Substitutions in a minibinder against an ApeI dehydratase-like domain

The site on this bacterial ApeI dehydratase-like domain-containing protein posed a mixed chemical problem. A nonpolar patch lay beside a strand and loop rich in basic residues, so a binder had to cover hydrocarbon while accommodating charges and backbone polar groups. All structures and outcomes below were computed, and none was checked by experiment.

Target sequence: MWFLLLDLDQPAPDEIRAGVVVNGDSPWFDGHFPDSPILPGIAQLKMVADVIGKARHQSLWVKRLHRVKFKRIVKPGELLEIHVKGTDNQYSFRITHNAEDVCYGMMSLDGKRH

Starting binder, 73 residues: MAKIFIKNDTLFIEDPDDGDYFLVFYKISEDEKDGFYVEDLAGQTFFVKKNDKNTITIYNPNTDISLRIEAIE

Here is the predicted structure of the unmutated complex.
Amino acid sequence: MWFLLLDLDQPAPDEIRAGVVVNGDSPWFDGHFPDSPILPGIAQLKMVADVIGKARHQSLWVKRLHRVKFKRIVKPGELLEIHVKGTDNQYSFRITHNAEDVCYGMMSLDGKRH
Amino acid sequence: MAKIFIKNDTLFIEDPDDGDYFLVFYKISEDEKDGFYVEDLAGQTFFVKKNDKNTITIYNPNTDISLRIEAIE
Repeated sequence: MWFLLLDLDQPAPDEIRAGVVVNGDSPWFDGHFPDSPILPGIAQLKMVADVIGKARHQSLWVKRLHRVKFKRIVKPGELLEIHVKGTDNQYSFRITHNAEDVCYGMMSLDGKRH
Repeated sequence: MAKIFIKNDTLFIEDPDDGDYFLVFYKISEDEKDGFYVEDLAGQTFFVKKNDKNTITIYNPNTDISLRIEAIE
């Protein structure tokens, strides 16, 4: 898994919570513009899908996105909290750092069971 | 539902309900057989692959990590 999953909890059947960190040695920070490494928005969306896939034991991809906002930049090593609500391939999600919004929105997922 | 379109060599992923773009990429290569290279606002390079089922895949060419998403156009 390309990010470090610190914890994963399902406090209700329609809730997933996770703590994650993307270390500075992640391939997402390799590139030709090394002076300000930033976790790309597509990586954040993929991370949410992967967390849901881990919790649900599925290999998932993002089918659709709705009402997605990015509120701040994510740098290497920052602790991110992911909150997901939903079932049946329809999820709302929110990523925070120190209780401040990083990214939130809705996604529809599709995939194969393991 | 998010719209994916190209305007003036810029790929946008937009929420149609509020008209704001939440992901913006600039095309930086000629079209290849199945896609093209783009660059985000942070200078990170990605490949945008056109798939058969009205979907695209956006991925870093140096990683296994990708986002596949349904294109509405």

In the starting model, nonpolar side chains on the binder's strands lay against target Trp28, Pro40, Ile42, Leu45 and Leu65. An acidic binder loop, Asp15 to Asp20, faced target His66, Arg67 and Lys69, and the binder's last strand ran alongside target Lys63 and Arg64. Each mutant was made from and compared with the reference, the best design up to that point. Substitutions always refer to the binder.

1. In this model, D17L/E70Y appeared to leave the binder worse at binding the target. Binder Asp17 had hydrogen-bonded to target His66, while binder Glu70 had paired backbones with target Lys63 and formed a salt bridge with Arg64. The mutant could not be placed reliably. Removing two carboxylates from a basic surface was a plausible cause, though their effects were not separated.

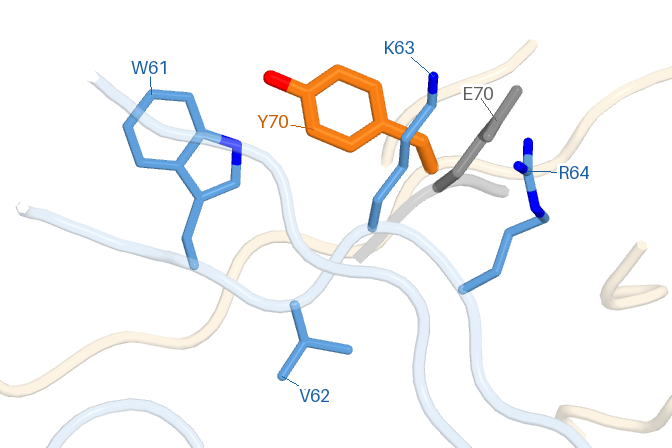
E70Y is shown near target Lys63 and Arg64, with the old side chain gray, the new one orange and target residues blue. Each close-up shows one of several predicted models, with close polar atoms joined by dashes; only those that persist from model to model count as bonds in the text.

2. As a result of Y59S/N60V, predicted affinity increased. Binder Asn60, on a strand, had only grazed target Trp28, whereas valine packed against it. Neither tyrosine nor serine at position 59 kept a steady target contact. A nonpolar side chain against the indole ring offered a likely explanation, but neither substitution was tested alone. The pair entered the reference.

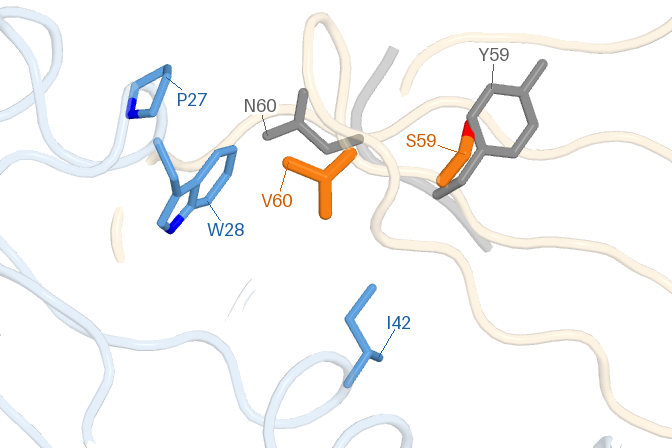
Y59S and N60V are shown with target Pro27, Trp28 and Ile42.

3. The M1D/I69W mutant showed poorer predicted binding. The binder's N-terminal Met1 had rested on target Arg64, and its last-strand Ile69 on Leu65. No dependable binding mode emerged. Tryptophan may have been too bulky beside Leu65, or the loss of the methionine contact may have mattered.

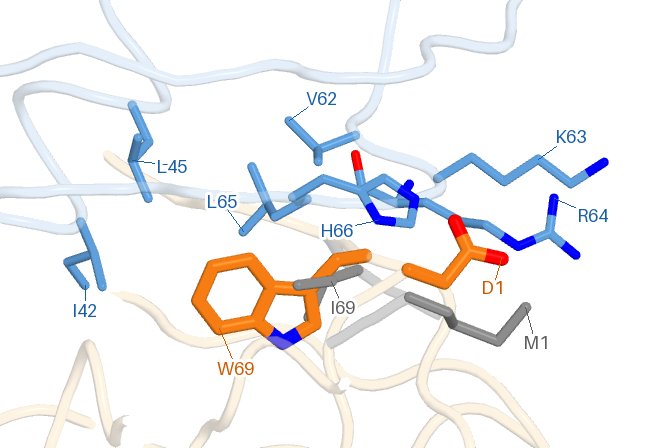
M1D and I69W, overlaid on the earlier design's pose, are shown near target Arg64 and Leu65.

4. R68L/I69R appeared in the model to leave the binder much worse at binding. Binder Arg68 had lain against target Trp61 and shared a backbone hydrogen bond with Val62. The mutant's position on the target was uncertain. Putting a charge where binder Ile69 had met target Leu65 could have been costly, although the leucine's share remained unknown.

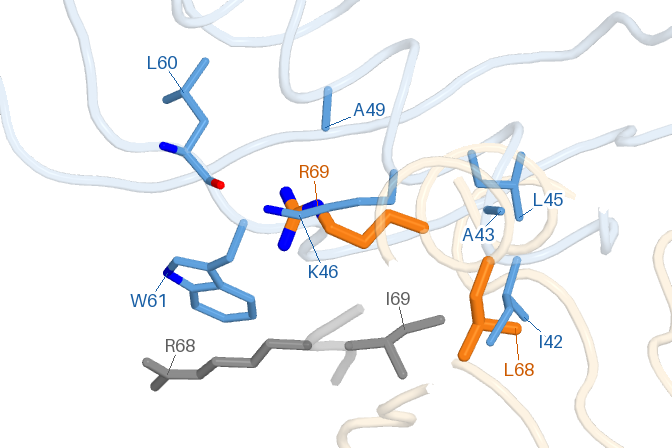
R68L and I69R, overlaid on the earlier design's pose, are shown with target Ile42, Leu45 and Trp61.

5. With D17S/F46V, computed affinity fell sharply. In this reference, binder Asp17 formed a salt bridge with target Arg67, and the strand residue Phe46 covered target Trp28, Pro40 and Ile42. No trustworthy complex was obtained. Serine could not supply the charge, and valine was probably too small to replace the ring, so either loss might have been responsible.

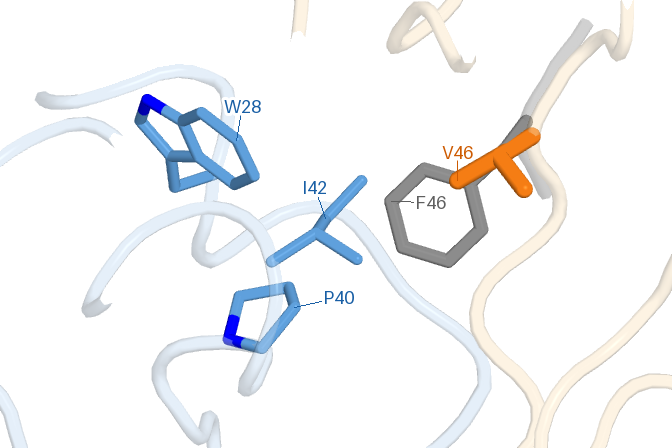
F46V is shown with target Trp28, Pro40 and Ile42.

6. The L23F mutant showed better predicted binding. Binder Leu23, on the third strand, had contacted target Ile42 and Phe70. Phenylalanine kept both and also reached Gly41 and Leu45, suggesting that the ring filled this nonpolar space more completely. The gain came despite the loss of the salt bridge from binder Asp17 to target Arg67. Phe23 was carried forward.

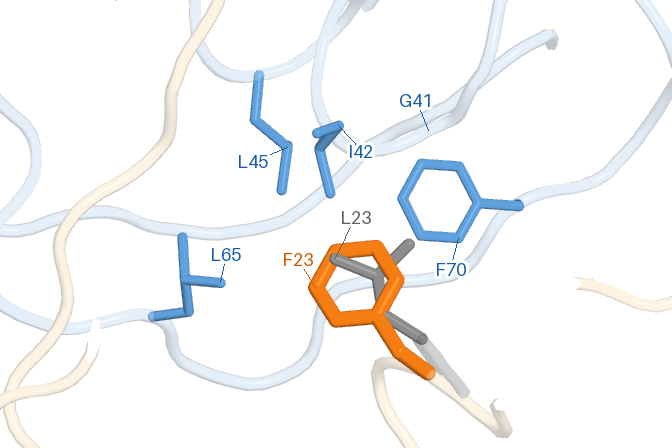
L23F is shown among target Gly41, Ile42, Leu45, Leu65 and Phe70.

7. In this model, I58M/E70S appeared to weaken binding greatly. Binder Ile58 had packed from its strand onto target Ile42, and Glu70 had held its salt bridge to target Arg64. The prediction did not settle on a convincing arrangement. Serine removed the charge, and methionine replaced a branched side chain with a flexible one; the damage could not be divided between them.

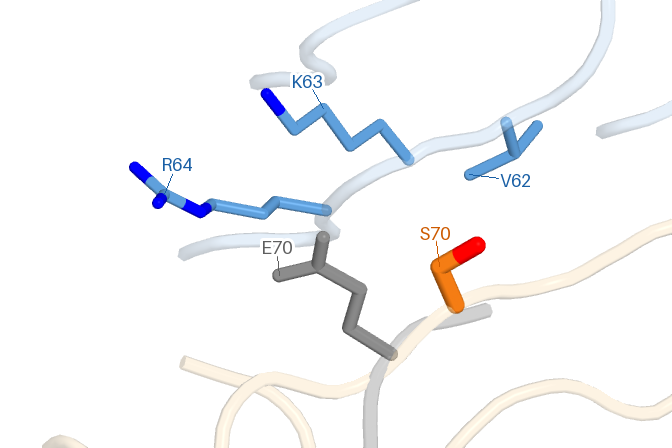
E70S is shown with target Val62, Lys63 and Arg64.

8. As a result of F46P, predicted affinity decreased steeply. Binder Phe46 had covered target Pro40 and Ile42, and the proline mutant had no reliable placement. Proline removed both the aromatic ring and a backbone NH, so a distorted strand could have contributed as much as the lost packing.

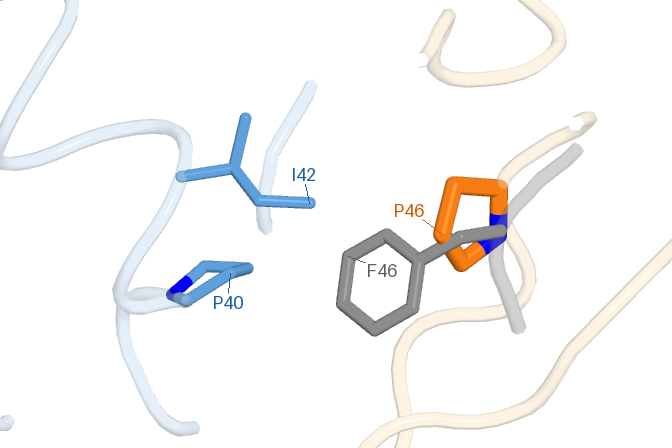
F46P is shown with target Pro40 and Ile42.

9. The D15E mutant showed much poorer computed binding. Like the aspartate in this binder loop, glutamate hydrogen-bonded to the backbone of target Arg67, and it added packing on His66 and Arg67. However, binder Asp17 lost its hydrogen bond to His66. The extra methylene may have displaced the loop, but the contacts did not account for so large a drop.

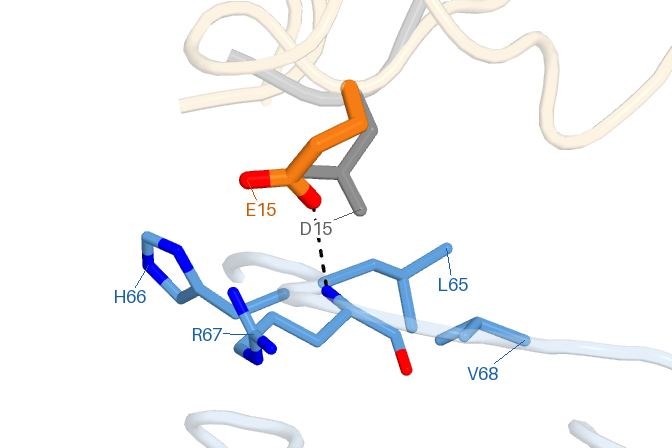
D15E is shown beside target Leu65, His66, Arg67 and Val68.

10. In the model, I58V appeared to leave the binder worse at binding. Valine still touched target Ile42, as isoleucine had, and binder Asp17 regained its salt bridge with target Arg67. The contacts thus gave no clear reason, though a side chain shorter by one carbon may have packed less snugly.

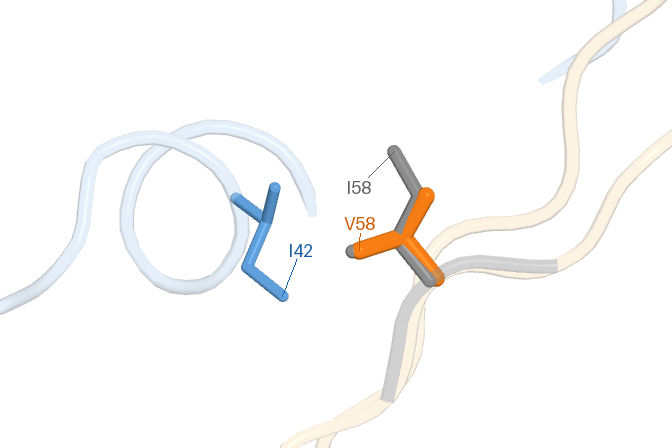
I58V is shown with target Ile42.

11. Following D20T/S59V, predicted affinity decreased. The salt bridge from binder loop residue Asp20 to target Lys69 became a hydrogen bond from threonine, and position 59 still had no steady partner. New contacts with target His32 and Phe33 appeared elsewhere, while binder Ile69 left target Val62. The lost charge pair was the more direct explanation, but an indirect effect of Val59 was not excluded.

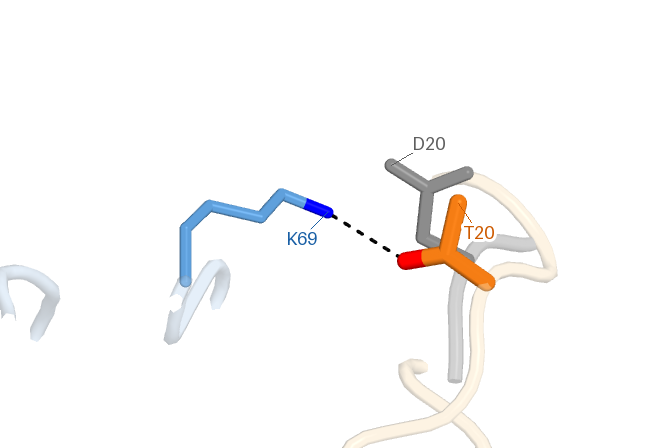
D20T is shown with target Lys69.

12. The F23N mutant showed far poorer predicted binding. Binder Phe23 had packed against target Gly41, Ile42, Leu45 and Phe70, whereas asparagine only brushed Ile42 and Phe70. New backbone hydrogen bonds from the binder's N-terminus to target Leu65 and His66 did not compensate. The order of phenylalanine, leucine and asparagine suggested a preference for nonpolar bulk here.

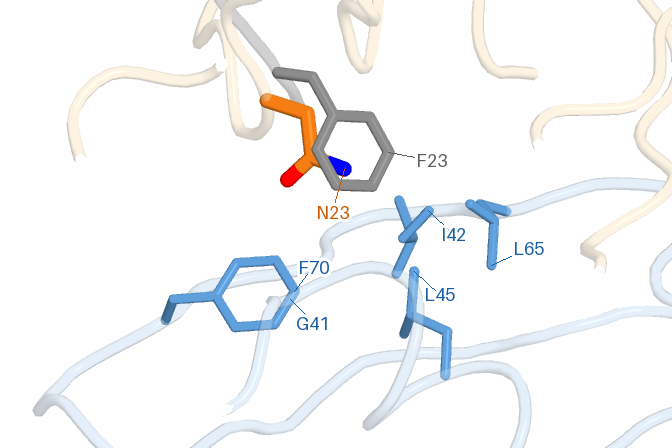
F23N is shown among target Gly41, Ile42, Leu45, Leu65 and Phe70.

13. In this model, R68T appeared to leave the binder better at binding. Threonine lay against target Trp61, as arginine had, and binder Gln44 gained a contact with target Phe33. The contacts explained little. Threonine's preference for strands, or the removal of a positive charge near a basic surface, may have helped. Thr68 joined the reference.

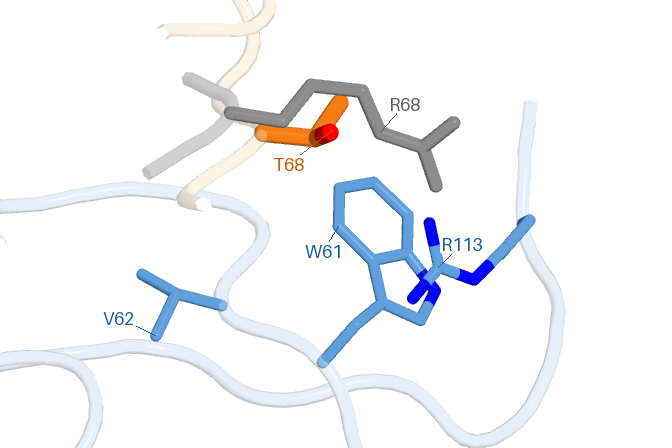
R68T is shown with target Trp61, Val62 and Arg113.

14. As a result of F22I/V48A, computed affinity increased. Binder Phe22, on the third strand, had contacted target Leu65, His66 and Val68. Isoleucine gave up His66, against which binder Asp15 and Pro16 now packed, and Asp15 gained a hydrogen bond to the backbone of target Val68. Position 48 had no steady target contact in either form. The smaller residue at 22 may have let the loop settle closer, though its effect was not isolated. Both substitutions were kept.

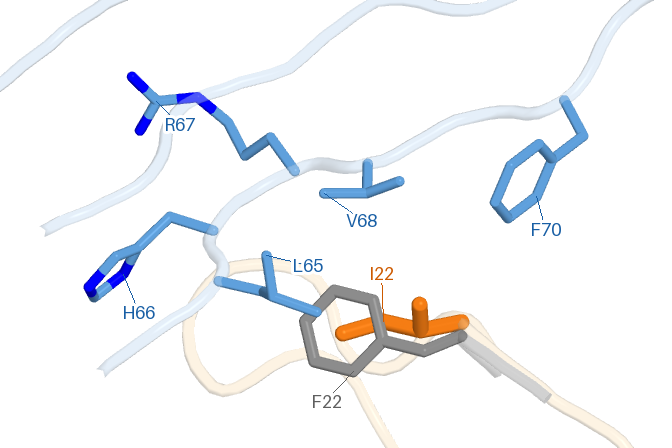
F22I is shown with target Leu65, His66, Val68 and Phe70.

15. The Q44S/T45K mutant showed poorer predicted binding. Binder Gln44 had reached from its strand to target Phe33, Ile38 and Pro40 and hydrogen-bonded to the Ile38 backbone. Serine lost that bond and only skimmed Ile38 and Pro40, presumably being too short. Lysine gave up the faint contact of binder Thr45 with target His32 and may also have contributed.

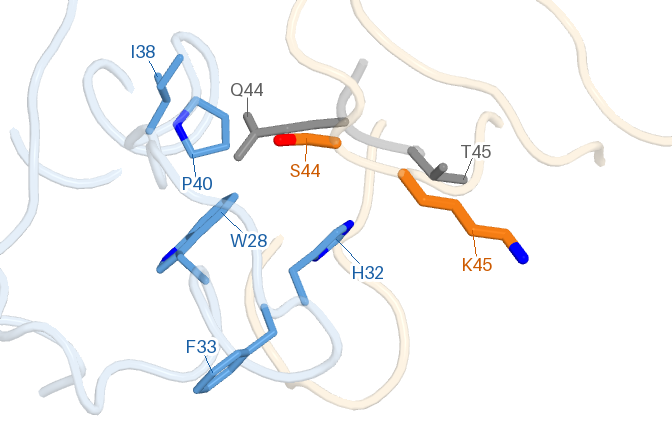
Q44S and T45K are shown near target His32, Phe33, Ile38 and Pro40.

16. In this model, A42H/E70Q appeared to leave the binder far worse at binding. Binder loop residue Ala42 had hardly reached target Ile38, while histidine packed on both Ile38 and Ile73. Gln70 kept the backbone pairing with target Lys63 but lost the salt bridges that Glu70 had made to Lys63 and Arg64. The added packing evidently did not make up for what was lost.

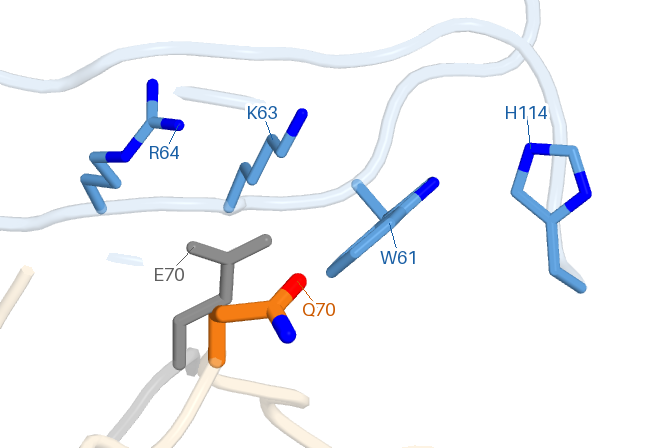
E70Q is shown with target Trp61, Lys63, Arg64 and His114.

17. With E70Q alone, predicted affinity decreased greatly. The backbone pairing with target Lys63 again survived, while the salt bridges and the packing on Arg64 disappeared. Binder Thr68 also lost a contact with target His114, and Asp17 its packing on His66. Because glutamine closely matches glutamate in size, the result pointed to charge, consistent with the tyrosine and serine mutants. It also showed that His42 was not needed to explain the preceding decline.

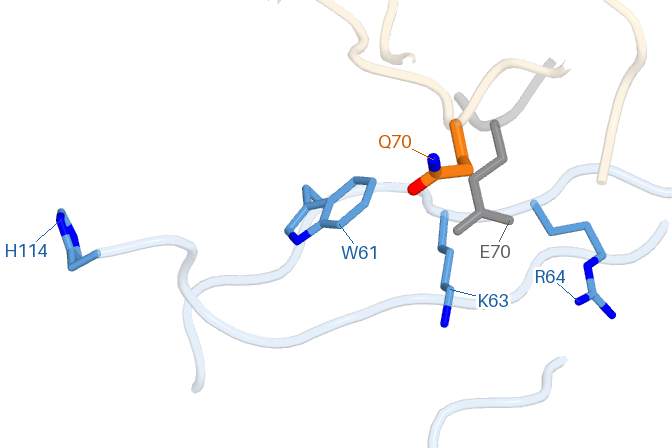
E70Q, as a single substitution, is shown with target Trp61, Lys63, Arg64 and His114.

The best design overall was mutant 14, carrying F22I/L23F/V48A/Y59S/N60V/R68T. It was predicted to bind far better than the starting design, and its interface was modelled with confidence.

Final binder: MAKIFIKNDTLFIEDPDDGDYIFVFYKISEDEKDGFYVEDLAGQTFFAKKNDKNTITISVPNTDISLTIEAIE

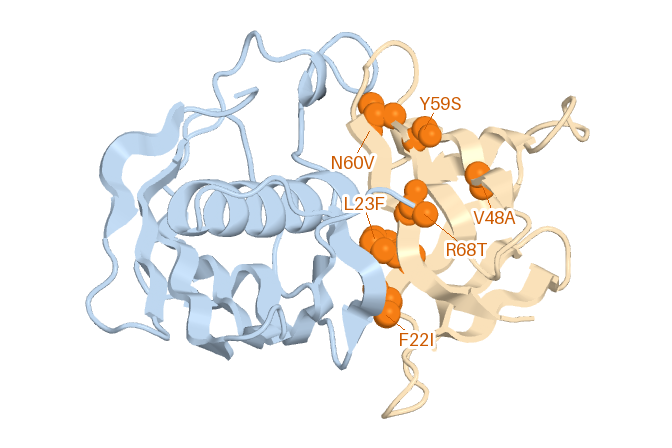
The whole final complex is shown with the target pale blue, the binder pale orange and side chains that differ from the start as orange spheres.

For this target, the predictions favored close nonpolar packing around target Ile42, with acidic groups facing the neighboring basic residues. On the binder, the best-supported nonpolar choices were phenylalanine at 23, phenylalanine at 46 over target Pro40 and Ile42, and isoleucine at 58. Binder Ile22 and Ile69 against target Leu65, and Val60 against Trp28, extended this surface, although those positions were varied only in pairs. Binder Phe25, Ile65 and Leu67 also packed there but were never tested.

Among the binder's polar positions, the models favored glutamate at 70 for target Lys63 and Arg64, the short aspartate at 15 for the backbone of target Arg67 and Val68, and threonine over arginine at 68. Paired substitutions gave weaker support for Asp17 near target His66 and Arg67, Asp20 opposite Lys69, and Gln44 reaching the Ile38 backbone.

The changes to avoid, by these predictions, were neutralizing Glu70, lengthening Asp15, shortening Ile58, putting a small polar residue at 23 and placing proline in the strand at 46. Bulky or charged replacements for Ile69 were also suspect. Added contacts alone were a poor guide, since several mutants gained them and were still predicted to bind worse.